# Side-chain replacements in a nanobody against a DUF433 protein

A glutamate near the target's C terminus is the most distinctive residue of this site, with two loops of the starting nanobody converging on it. The target is a bacterial DUF433 domain-containing protein. All structures and outcomes here are computed predictions, untested by experiment.

Target sequence: MESQPGVCGGEACIVRTRIPVWVLVQARRLNTSEADLLLAYPTLRAEDLANAWAYHRSHPEEIERQIQANEAA

Starting nanobody: QVQLVETGGGLVQTGGSLRLSCKASGRNGILITMGWFRQAPGKERDFVAKIGLATGRITYADSVKGRFTISRDNASNMVYLLMNNLKPEDTAVYYCAAEALVLTSSGGLKREEYWGQGTQVTVSS

This is the structural model for those sequences.
């Protein structure tokens, strides 16, 4: 059983870091590498990214809705 | 720190066209949107156009709809503004702007606005 991200203010997140999953997905759509993500967010670990990608694969509509809402704000 | 650099401004006659470019660089933020604002002498800075970088969703100010086109190239971190059918009232300094999420010292995320230095567009009658 893989760990899942927790919830931060109603959004799935890497709880230890409070980074929402949609933020990580946004970065990957903009061609930010995993190495660069780990540099930009020093509290992240590689396993956190793997968990985020697994969450995105199982919840694609939730993550897309969050990206759209945050780009519209 | 995100840095924005505009190019493509200049002098053009009424009815002419210009293409502005904005390159985003830097490592310490996740870009959300990029866009263009403009400021004429003695006026407030006005919104022109923005684009959502992940979705491609576009918003234009009413005064430029049908004449200006915003586009993006995520591979190069570039955003463009193609300005057609220019009028003297389009004369302004055009600023590239971006919203990004950056990590705070307290470990949270903060939306930050970044601005370029501006590029002058002058439309002569």
């Amino acid at each position: 059983m893989e760990s899942q991200p927790g919830v931060c203010g109603g959004e799935a997140c890497i709880v230890r870091t409070r980074i929402p999953v949609w933020v990580l997905v946004q970065a990957r759509r903009l061609n930010t590498s995993e190495a660069d993500l780990l540099l930009a967010y020093p509290t992240l670990r590689a396993e956190d990214l793997a968990n985020a990608w697994a969450y995105h694969r199982s919840h694609p509509e939730e993550i897309e809705r969050q990206i759209q809402a945050n780009e519209a704000a | 720190q995100v840095q924005l650099v505009e190019t493509g401004g200049g002098l053009v006659q009424t009815g002419g066209s210009l293409r502005l470019s904005c390159k985003a660089s830097g490592r310490n933020g996740i870009l959300i949107t990029m866009g263009w604002f403009r400021q004429a002498p003695g006026k407030e800075r006005d919104f022109v156009a923005k684009i959502g970088l992940a979705t491609g969703r576009i918003t234009y100010a009413d005064s430029v709809k049908g004449r200006f086109t915003i586009s993006r190239d995520n591979a190069s971190n570039m955003v463009y503004l193609l300005m057609n059918n220019l009028k003297p009232e389009d004369t302004a300094v055009y600023y590239c702007a971006a919203e990004a999420l950056v990590l705070t010292s307290s470990g949270g995320l903060k939306r930050e606005e970044y601005w370029g230095q501006g590029t002058q567009v002058t439309v002569s009658s």

Numbering runs sequentially along each chain and follows no antibody scheme. Replacements are always in the binder, and each variant is compared with the parent sequence, the best design so far.

## I32L and L103F

The predicted verdict on I32L with L103F is a gain. In CDR1, L32 keeps the contacts with target W22 and Q26 but leaves E71. In CDR3, F103 retains target Y41 and adds I19, plausibly because a ring covers more nonpolar surface. The credit cannot be divided, and both replacements enter the parent sequence.

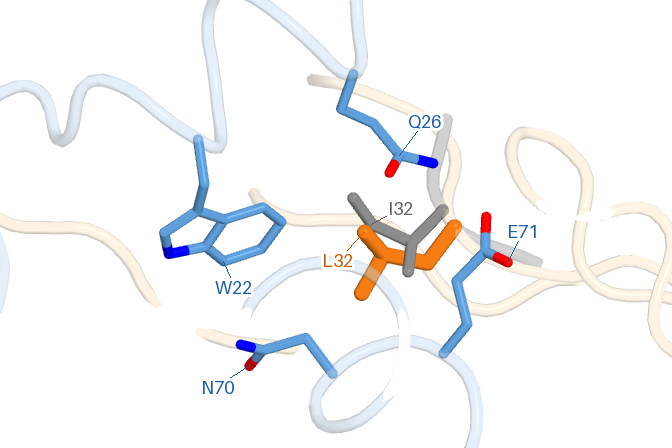
I32L, with the old side chain in gray, the new in orange, and target W22, Q26, N70 and E71 in blue. In every panel, a dashed line is a polar contact in that particular model; the text follows the consensus of the predictions, so the two can differ.

## I30R

The I30R variant is predicted to be a weaker binder than the parent sequence. In CDR1, I30 rests against target V23, Q26 and A27, whereas arginine only grazes A40 and Y41. A long, charged side chain seems to fit this helix face poorly, and I30 stays.

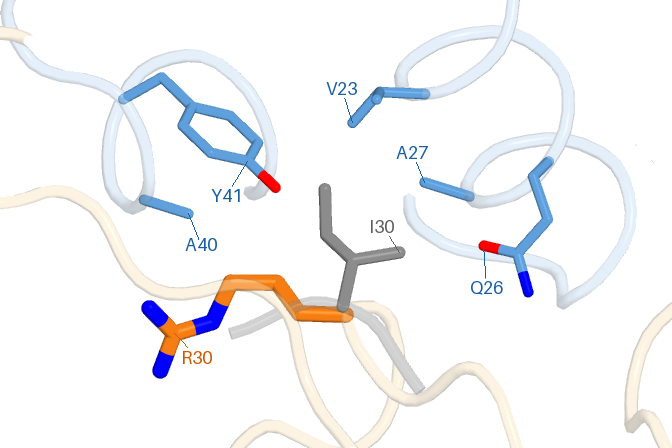
I30R beside target V23, Q26, A27, A40 and Y41.

## L32Y

With L32Y in place, the target is expected to be engaged far worse. Tyrosine trades target W22 and Q26 for N70 and E71, and neighbouring binder L31 loses its backbone hydrogen bond to target Q26. The ring is probably too large for the space leucine fills, and L32 stays.

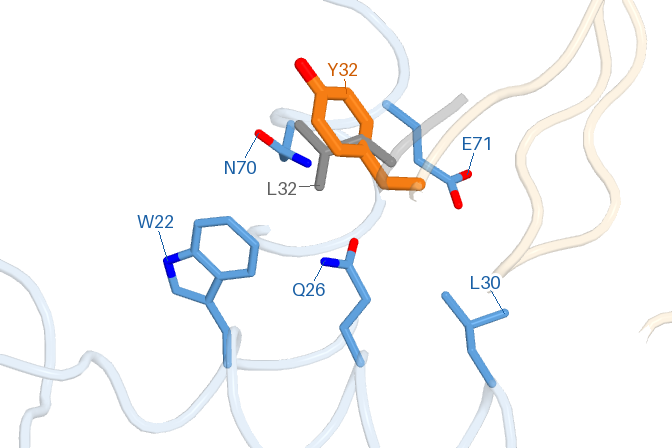
L32Y beside target W22, Q26, N70 and E71.

## L32V

With L32V, predicted binding weakens greatly. Valine touches target E71 but neither W22 nor Q26, suggesting that it is too short to reach them. Since a larger and a smaller residue both fare badly, this position appears sensitive to shape. Leucine is retained.

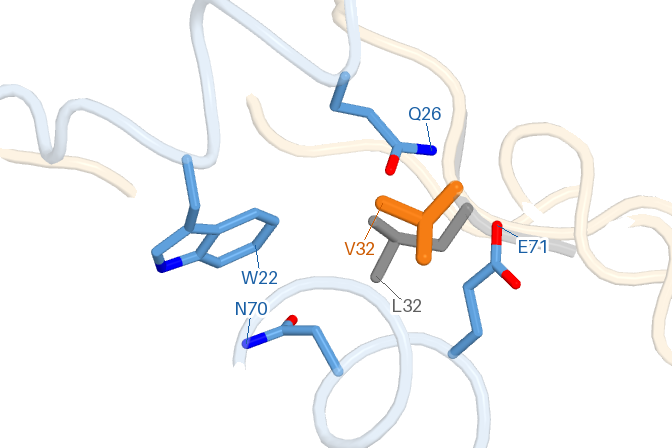
L32V beside target W22, Q26, N70 and E71.

## I30Q, L53M and A54V

The computed result for I30Q, L53M and A54V together is a gain. Q30 keeps isoleucine's contact with target A27 and forms hydrogen bonds to Q26, Y41 and the V23 backbone, a task suited to an amide that both donates and accepts.

In CDR2, A54 packs only against target R29, while the larger V54 also reaches Q26, L30 and I67. M53 gives up leucine's contact with target L30, and both positions keep their backbone hydrogen bonds to target E71. Either the polar network or the fuller packing could explain the gain. All three replacements are carried forward.

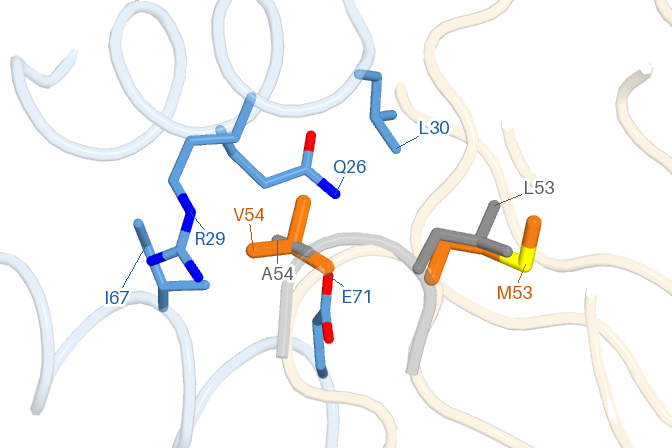
A54V and L53M beside target Q26, R29, L30, I67 and E71.

## R57K

R57K in CDR2 leaves predicted binding about as it is. Arginine lies against target A72, which lysine scarcely reaches, so this contact probably contributes little. The parent sequence keeps R57.

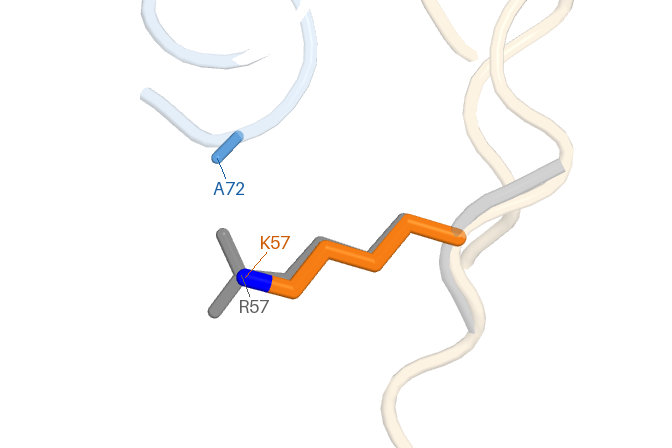
R57K beside target A72.

## N28F, M53Y and F103Y

The predicted verdict on N28F, M53Y and F103Y is a large loss. In the parent sequence, N28 of CDR1 has no steady contact, M53 makes a backbone hydrogen bond to target E71, and F103 covers target Y41, P42 and T43. The variant cannot be placed reliably, so contacts cannot show which replacement is responsible. None is kept.

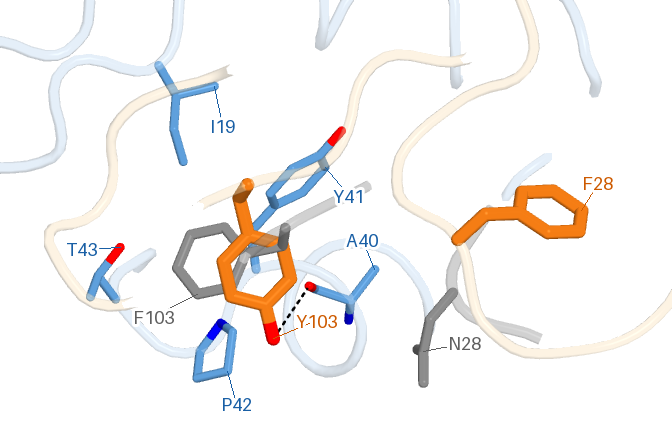
F103Y and N28F, shown with target I19, Y41, P42 and T43.

## T33R

Set against the parent sequence, T33R is predicted to be a roughly equivalent binder. In CDR1, T33 leans on target E71, while arginine hydrogen-bonds to the backbone of E71 and A73 and packs against A73. The cost of desolvating and ordering a flexible side chain may cancel these bonds. T33 remains.

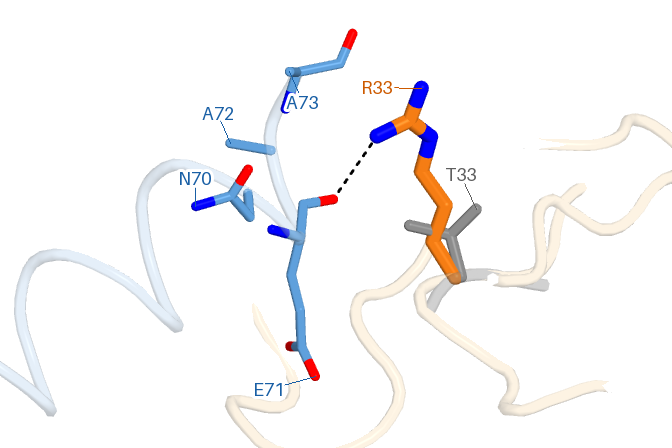
T33R beside target N70, E71, A72 and A73.

## L32Y, T33H and F103Q

With L32Y, T33H and F103Q in place, modelled engagement is far worse. H33 adds a hydrogen bond to the target E71 backbone, and Q103 bonds to target T43 while losing P42. Y32 again leaves target W22, and binder Q30 and L31 lose their hydrogen bonds to target Q26. L32Y is very damaging alone and may suffice to explain the loss. The variant is discarded.

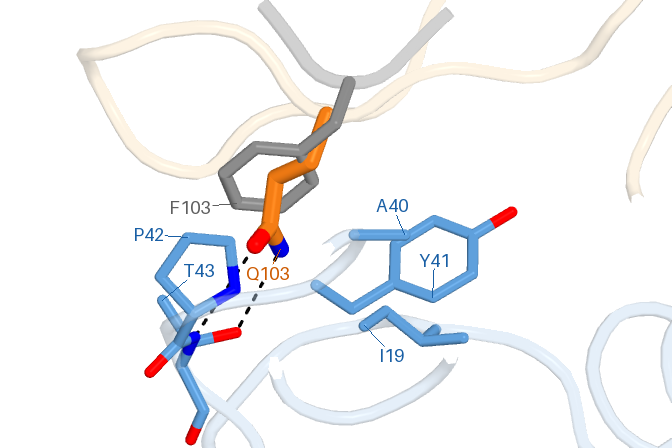
F103Q beside target I19, Y41, P42 and T43.

## R57F

With R57F, predicted binding holds steady. Phenylalanine rests on target A72 as arginine does, which suggests that this position does not need a positive charge. The parent sequence is unchanged.

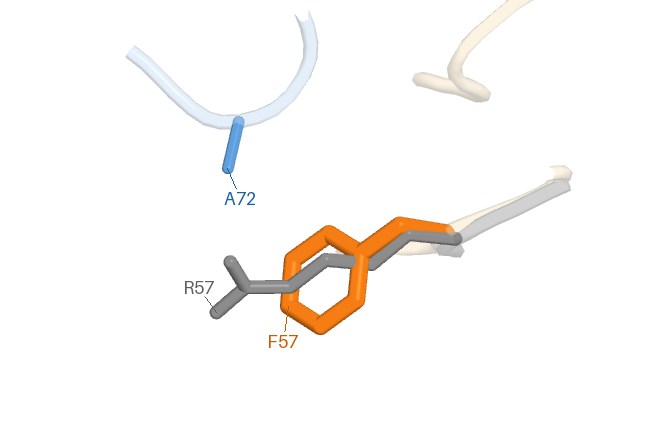
R57F beside target A72.

## L109V

The binding prediction for L109V is a gain. In CDR3, valine keeps leucine's contacts with target V23 and Y41 and adds I19. Binder F103 now also meets target I19, and binder L32 gains target N70 and E71. A shorter side chain may let the loops settle closer to the target. V109 joins the parent sequence.

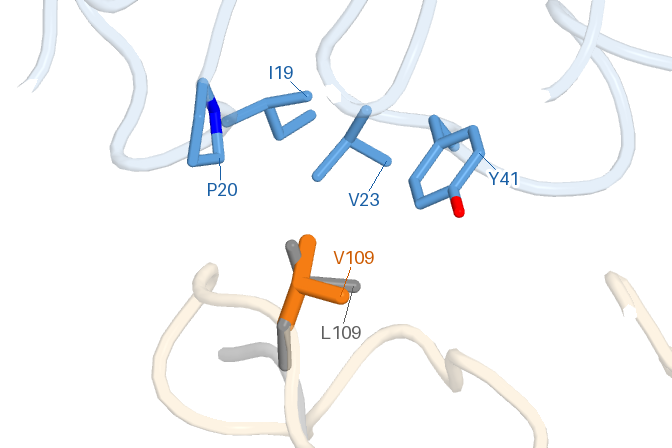
L109V beside target I19, P20, V23 and Y41.

## L32Q and V54M

L32Q and V54M together are predicted to weaken binding greatly. M54 keeps valine's partners, but Q32 exchanges packing on target W22, N70 and E71 for hydrogen bonds to Q26 and N70. Binder Q30, L31 and K50 lose hydrogen bonds to target Y41, Q26 and A72, respectively. The polar residue at position 32 is the likelier cause, though it is not tested alone. Neither replacement is kept.

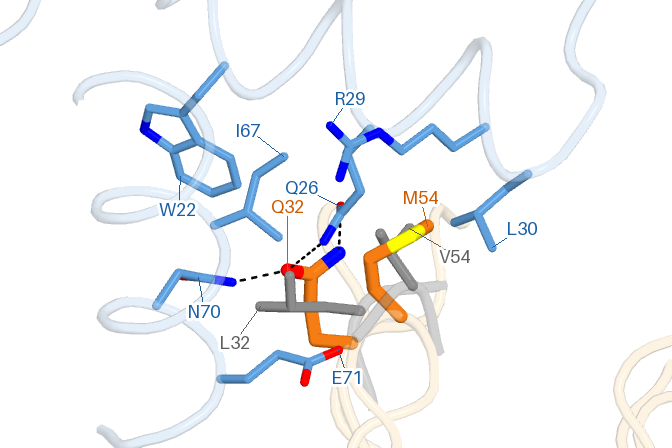
V54M and L32Q beside target W22, Q26, R29, L30, I67 and N70.

## G52Y

For G52Y, the computed verdict is a large loss. In CDR2, G52 only brushes target E71, and the tyrosine variant yields no dependable complex. The ring may lack room, or the loop may need glycine's backbone freedom. G52 stays.

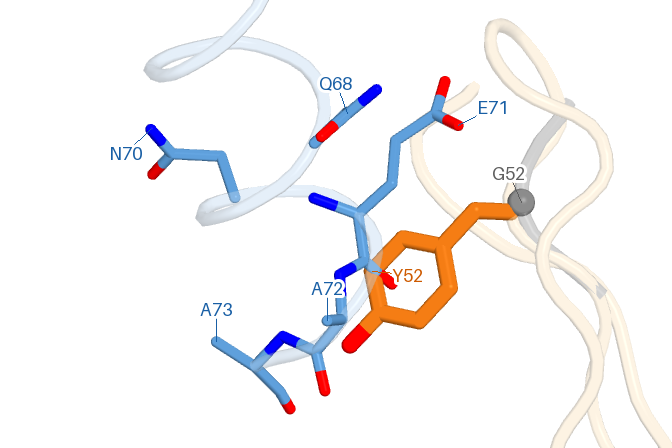
G52Y laid onto the parent's pose, near target Q68, N70, E71, A72 and A73.

## T33I and F103M

The variant with T33I and F103M is expected to bind about as well as the parent sequence. I33 rests on target E71 as threonine does. M103 keeps target Y41, P42 and T43 but loses I19, while binder V109 gains target P20. In this pairing, a flexible nonpolar chain seems able to stand in for the ring. Neither replacement is adopted.

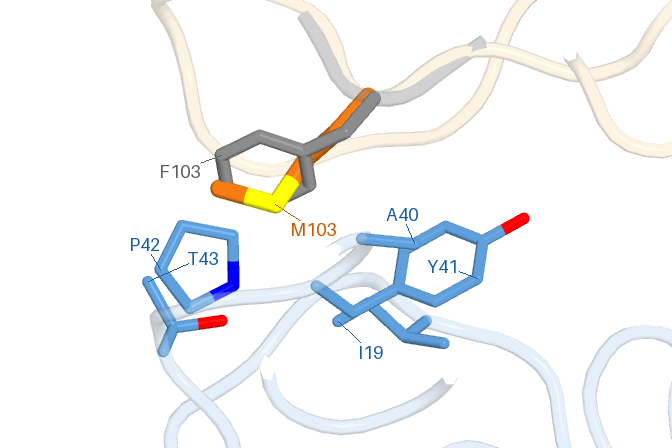
F103M beside target I19, Y41, P42 and T43.

## R27Y and V54D

With R27Y and V54D in place, predicted engagement is far worse. In the parent sequence, R27 of CDR1 has no consistent partner, whereas V54 nestles among target Q26, R29, L30 and I67. Burying a carboxylate there is probably costly, but the variant has no trustworthy pose and R27Y may contribute. Both are dropped.

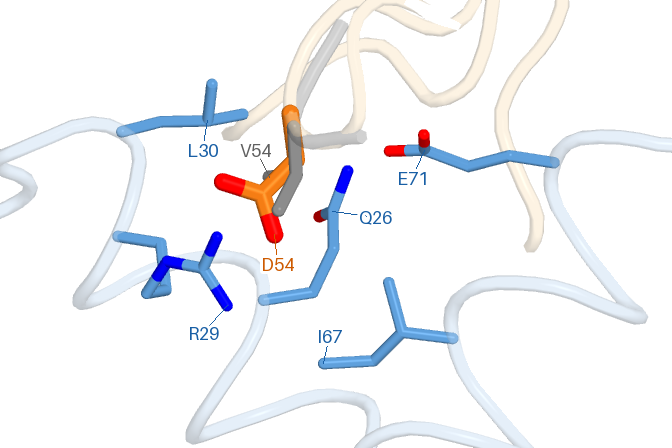
V54D laid onto the parent's pose, among target Q26, R29, L30, I67 and E71.

## T55Q, L101I and G107A

With T55Q, L101I and G107A, modelled binding weakens. In CDR2, Q55 keeps threonine's packing and backbone bond but moves its side-chain hydrogen bond from target E71 to E64. In CDR3, I101 holds target V23 but loses W22, and A107, like glycine, only skims target R18. Either lost interaction could matter, and the parent sequence stands.

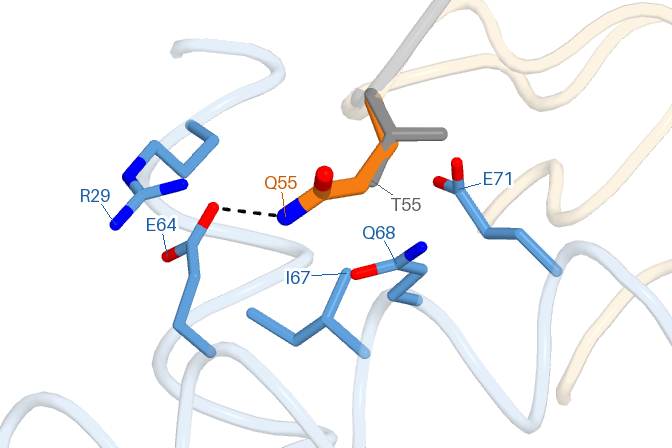
T55Q beside target E64, I67, Q68 and E71.

## V54N and T55V

The binding prediction for V54N with T55V is a large loss. No reliable complex emerges, so any explanation rests on the parent's contacts. Asparagine would put a polar amide against target L30 and I67, and valine lacks the hydroxyl with which binder T55 bonds to target E71. Neither is retained.

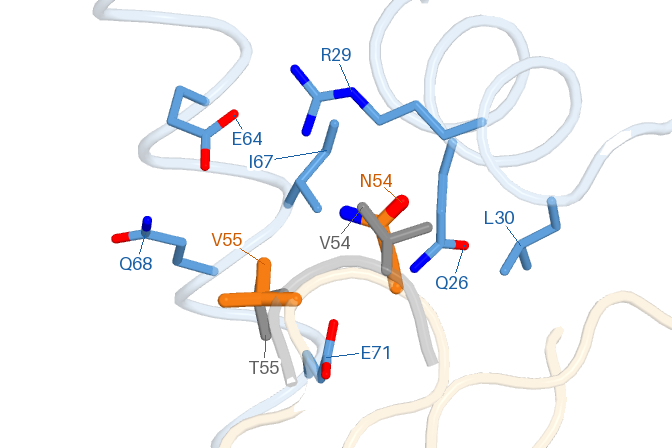
V54N and T55V, shown with target R29, L30, I67, Q68 and E71.

## L32G and G56E

L32G in CDR1 and G56E in CDR2 sharply weaken predicted binding. Glycine gives up leucine's packing on target W22, N70 and E71, and binder Q30 and L31 lose their hydrogen bonds to target Y41 and Q26. Position 56 hardly meets target E71 before or after, though charge repulsion is possible. Losing leucine is the likelier cause, and both replacements are discarded.

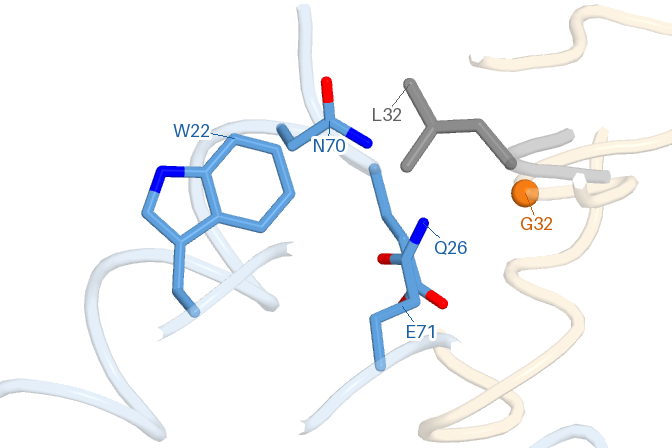
L32G beside target W22, Q26, N70 and E71.

## G52L and R111K

The predicted verdict on G52L with R111K is a large loss, and the variant's placement is uncertain. In the parent's CDR3, R111 hydrogen-bonds to the target N70 backbone, which the shorter lysine might miss. However, the resemblance to G52Y suggests that bulk at position 52, beside target E71, could be enough. Neither is kept.

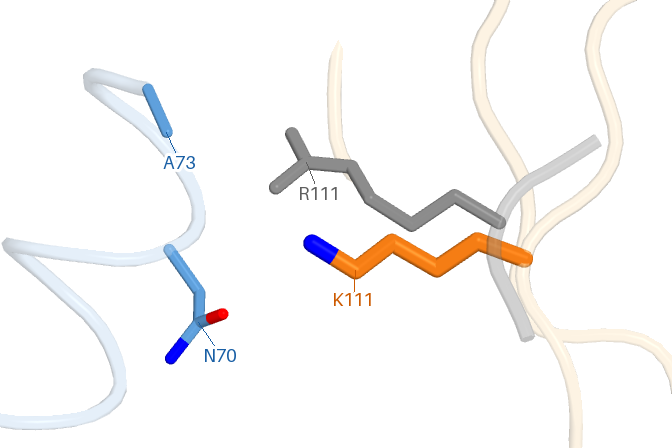
R111K laid onto the parent's pose, near target N70 and A73.

## The resulting design

The best design is the L109V variant, which also carries I30Q, I32L, L53M, A54V and L103F. It is predicted to bind far better than the starting nanobody, and its interface is modelled with confidence.

Final sequence: QVQLVETGGGLVQTGGSLRLSCKASGRNGQLLTMGWFRQAPGKERDFVAKIGMVTGRITYADSVKGRFTISRDNASNMVYLLMNNLKPEDTAVYYCAAEALVFTSSGGVKREEYWGQGTQVTVSS

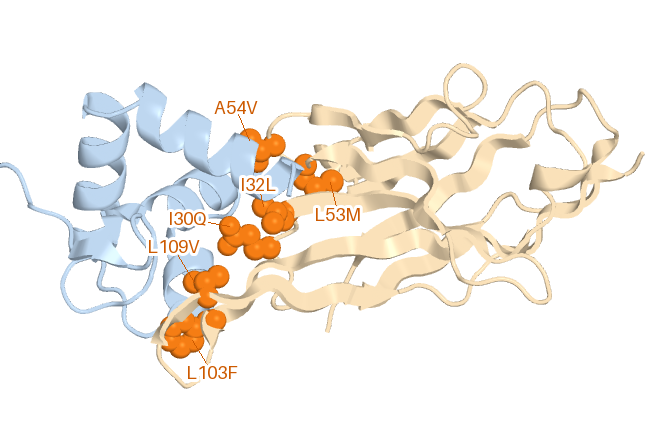
The final complex, with the target in pale blue, the binder in pale orange, and side chains that differ from the start as orange spheres.

## What the target asks of a binder

In CDR1, the predictions favor leucine at position 32 against target W22, with Q30 and the L31 backbone hydrogen-bonding around target Q26. In CDR2, they favor glycine at 52, a compact nonpolar valine at 54 against target L30 and I67, and threonine at 55 bonding to target E71, although the evidence for 54 and 55, as for Q30, comes from combined replacements. In CDR3, they favor L101 against target W22 and V23, a sizeable nonpolar residue at 103 over target Y41 and P42, and valine rather than leucine at 109.

Binder positions 33 and 57 tolerate varied chemistry without a predicted gain. The predictions disfavor arginine at 30, bulk at 52, and aromatic, small or polar residues at 32, as well as the variants carrying aspartate or asparagine at 54. New hydrogen bonds do not rescue any variant in which binder position 32 or 101 loses its contact with target W22.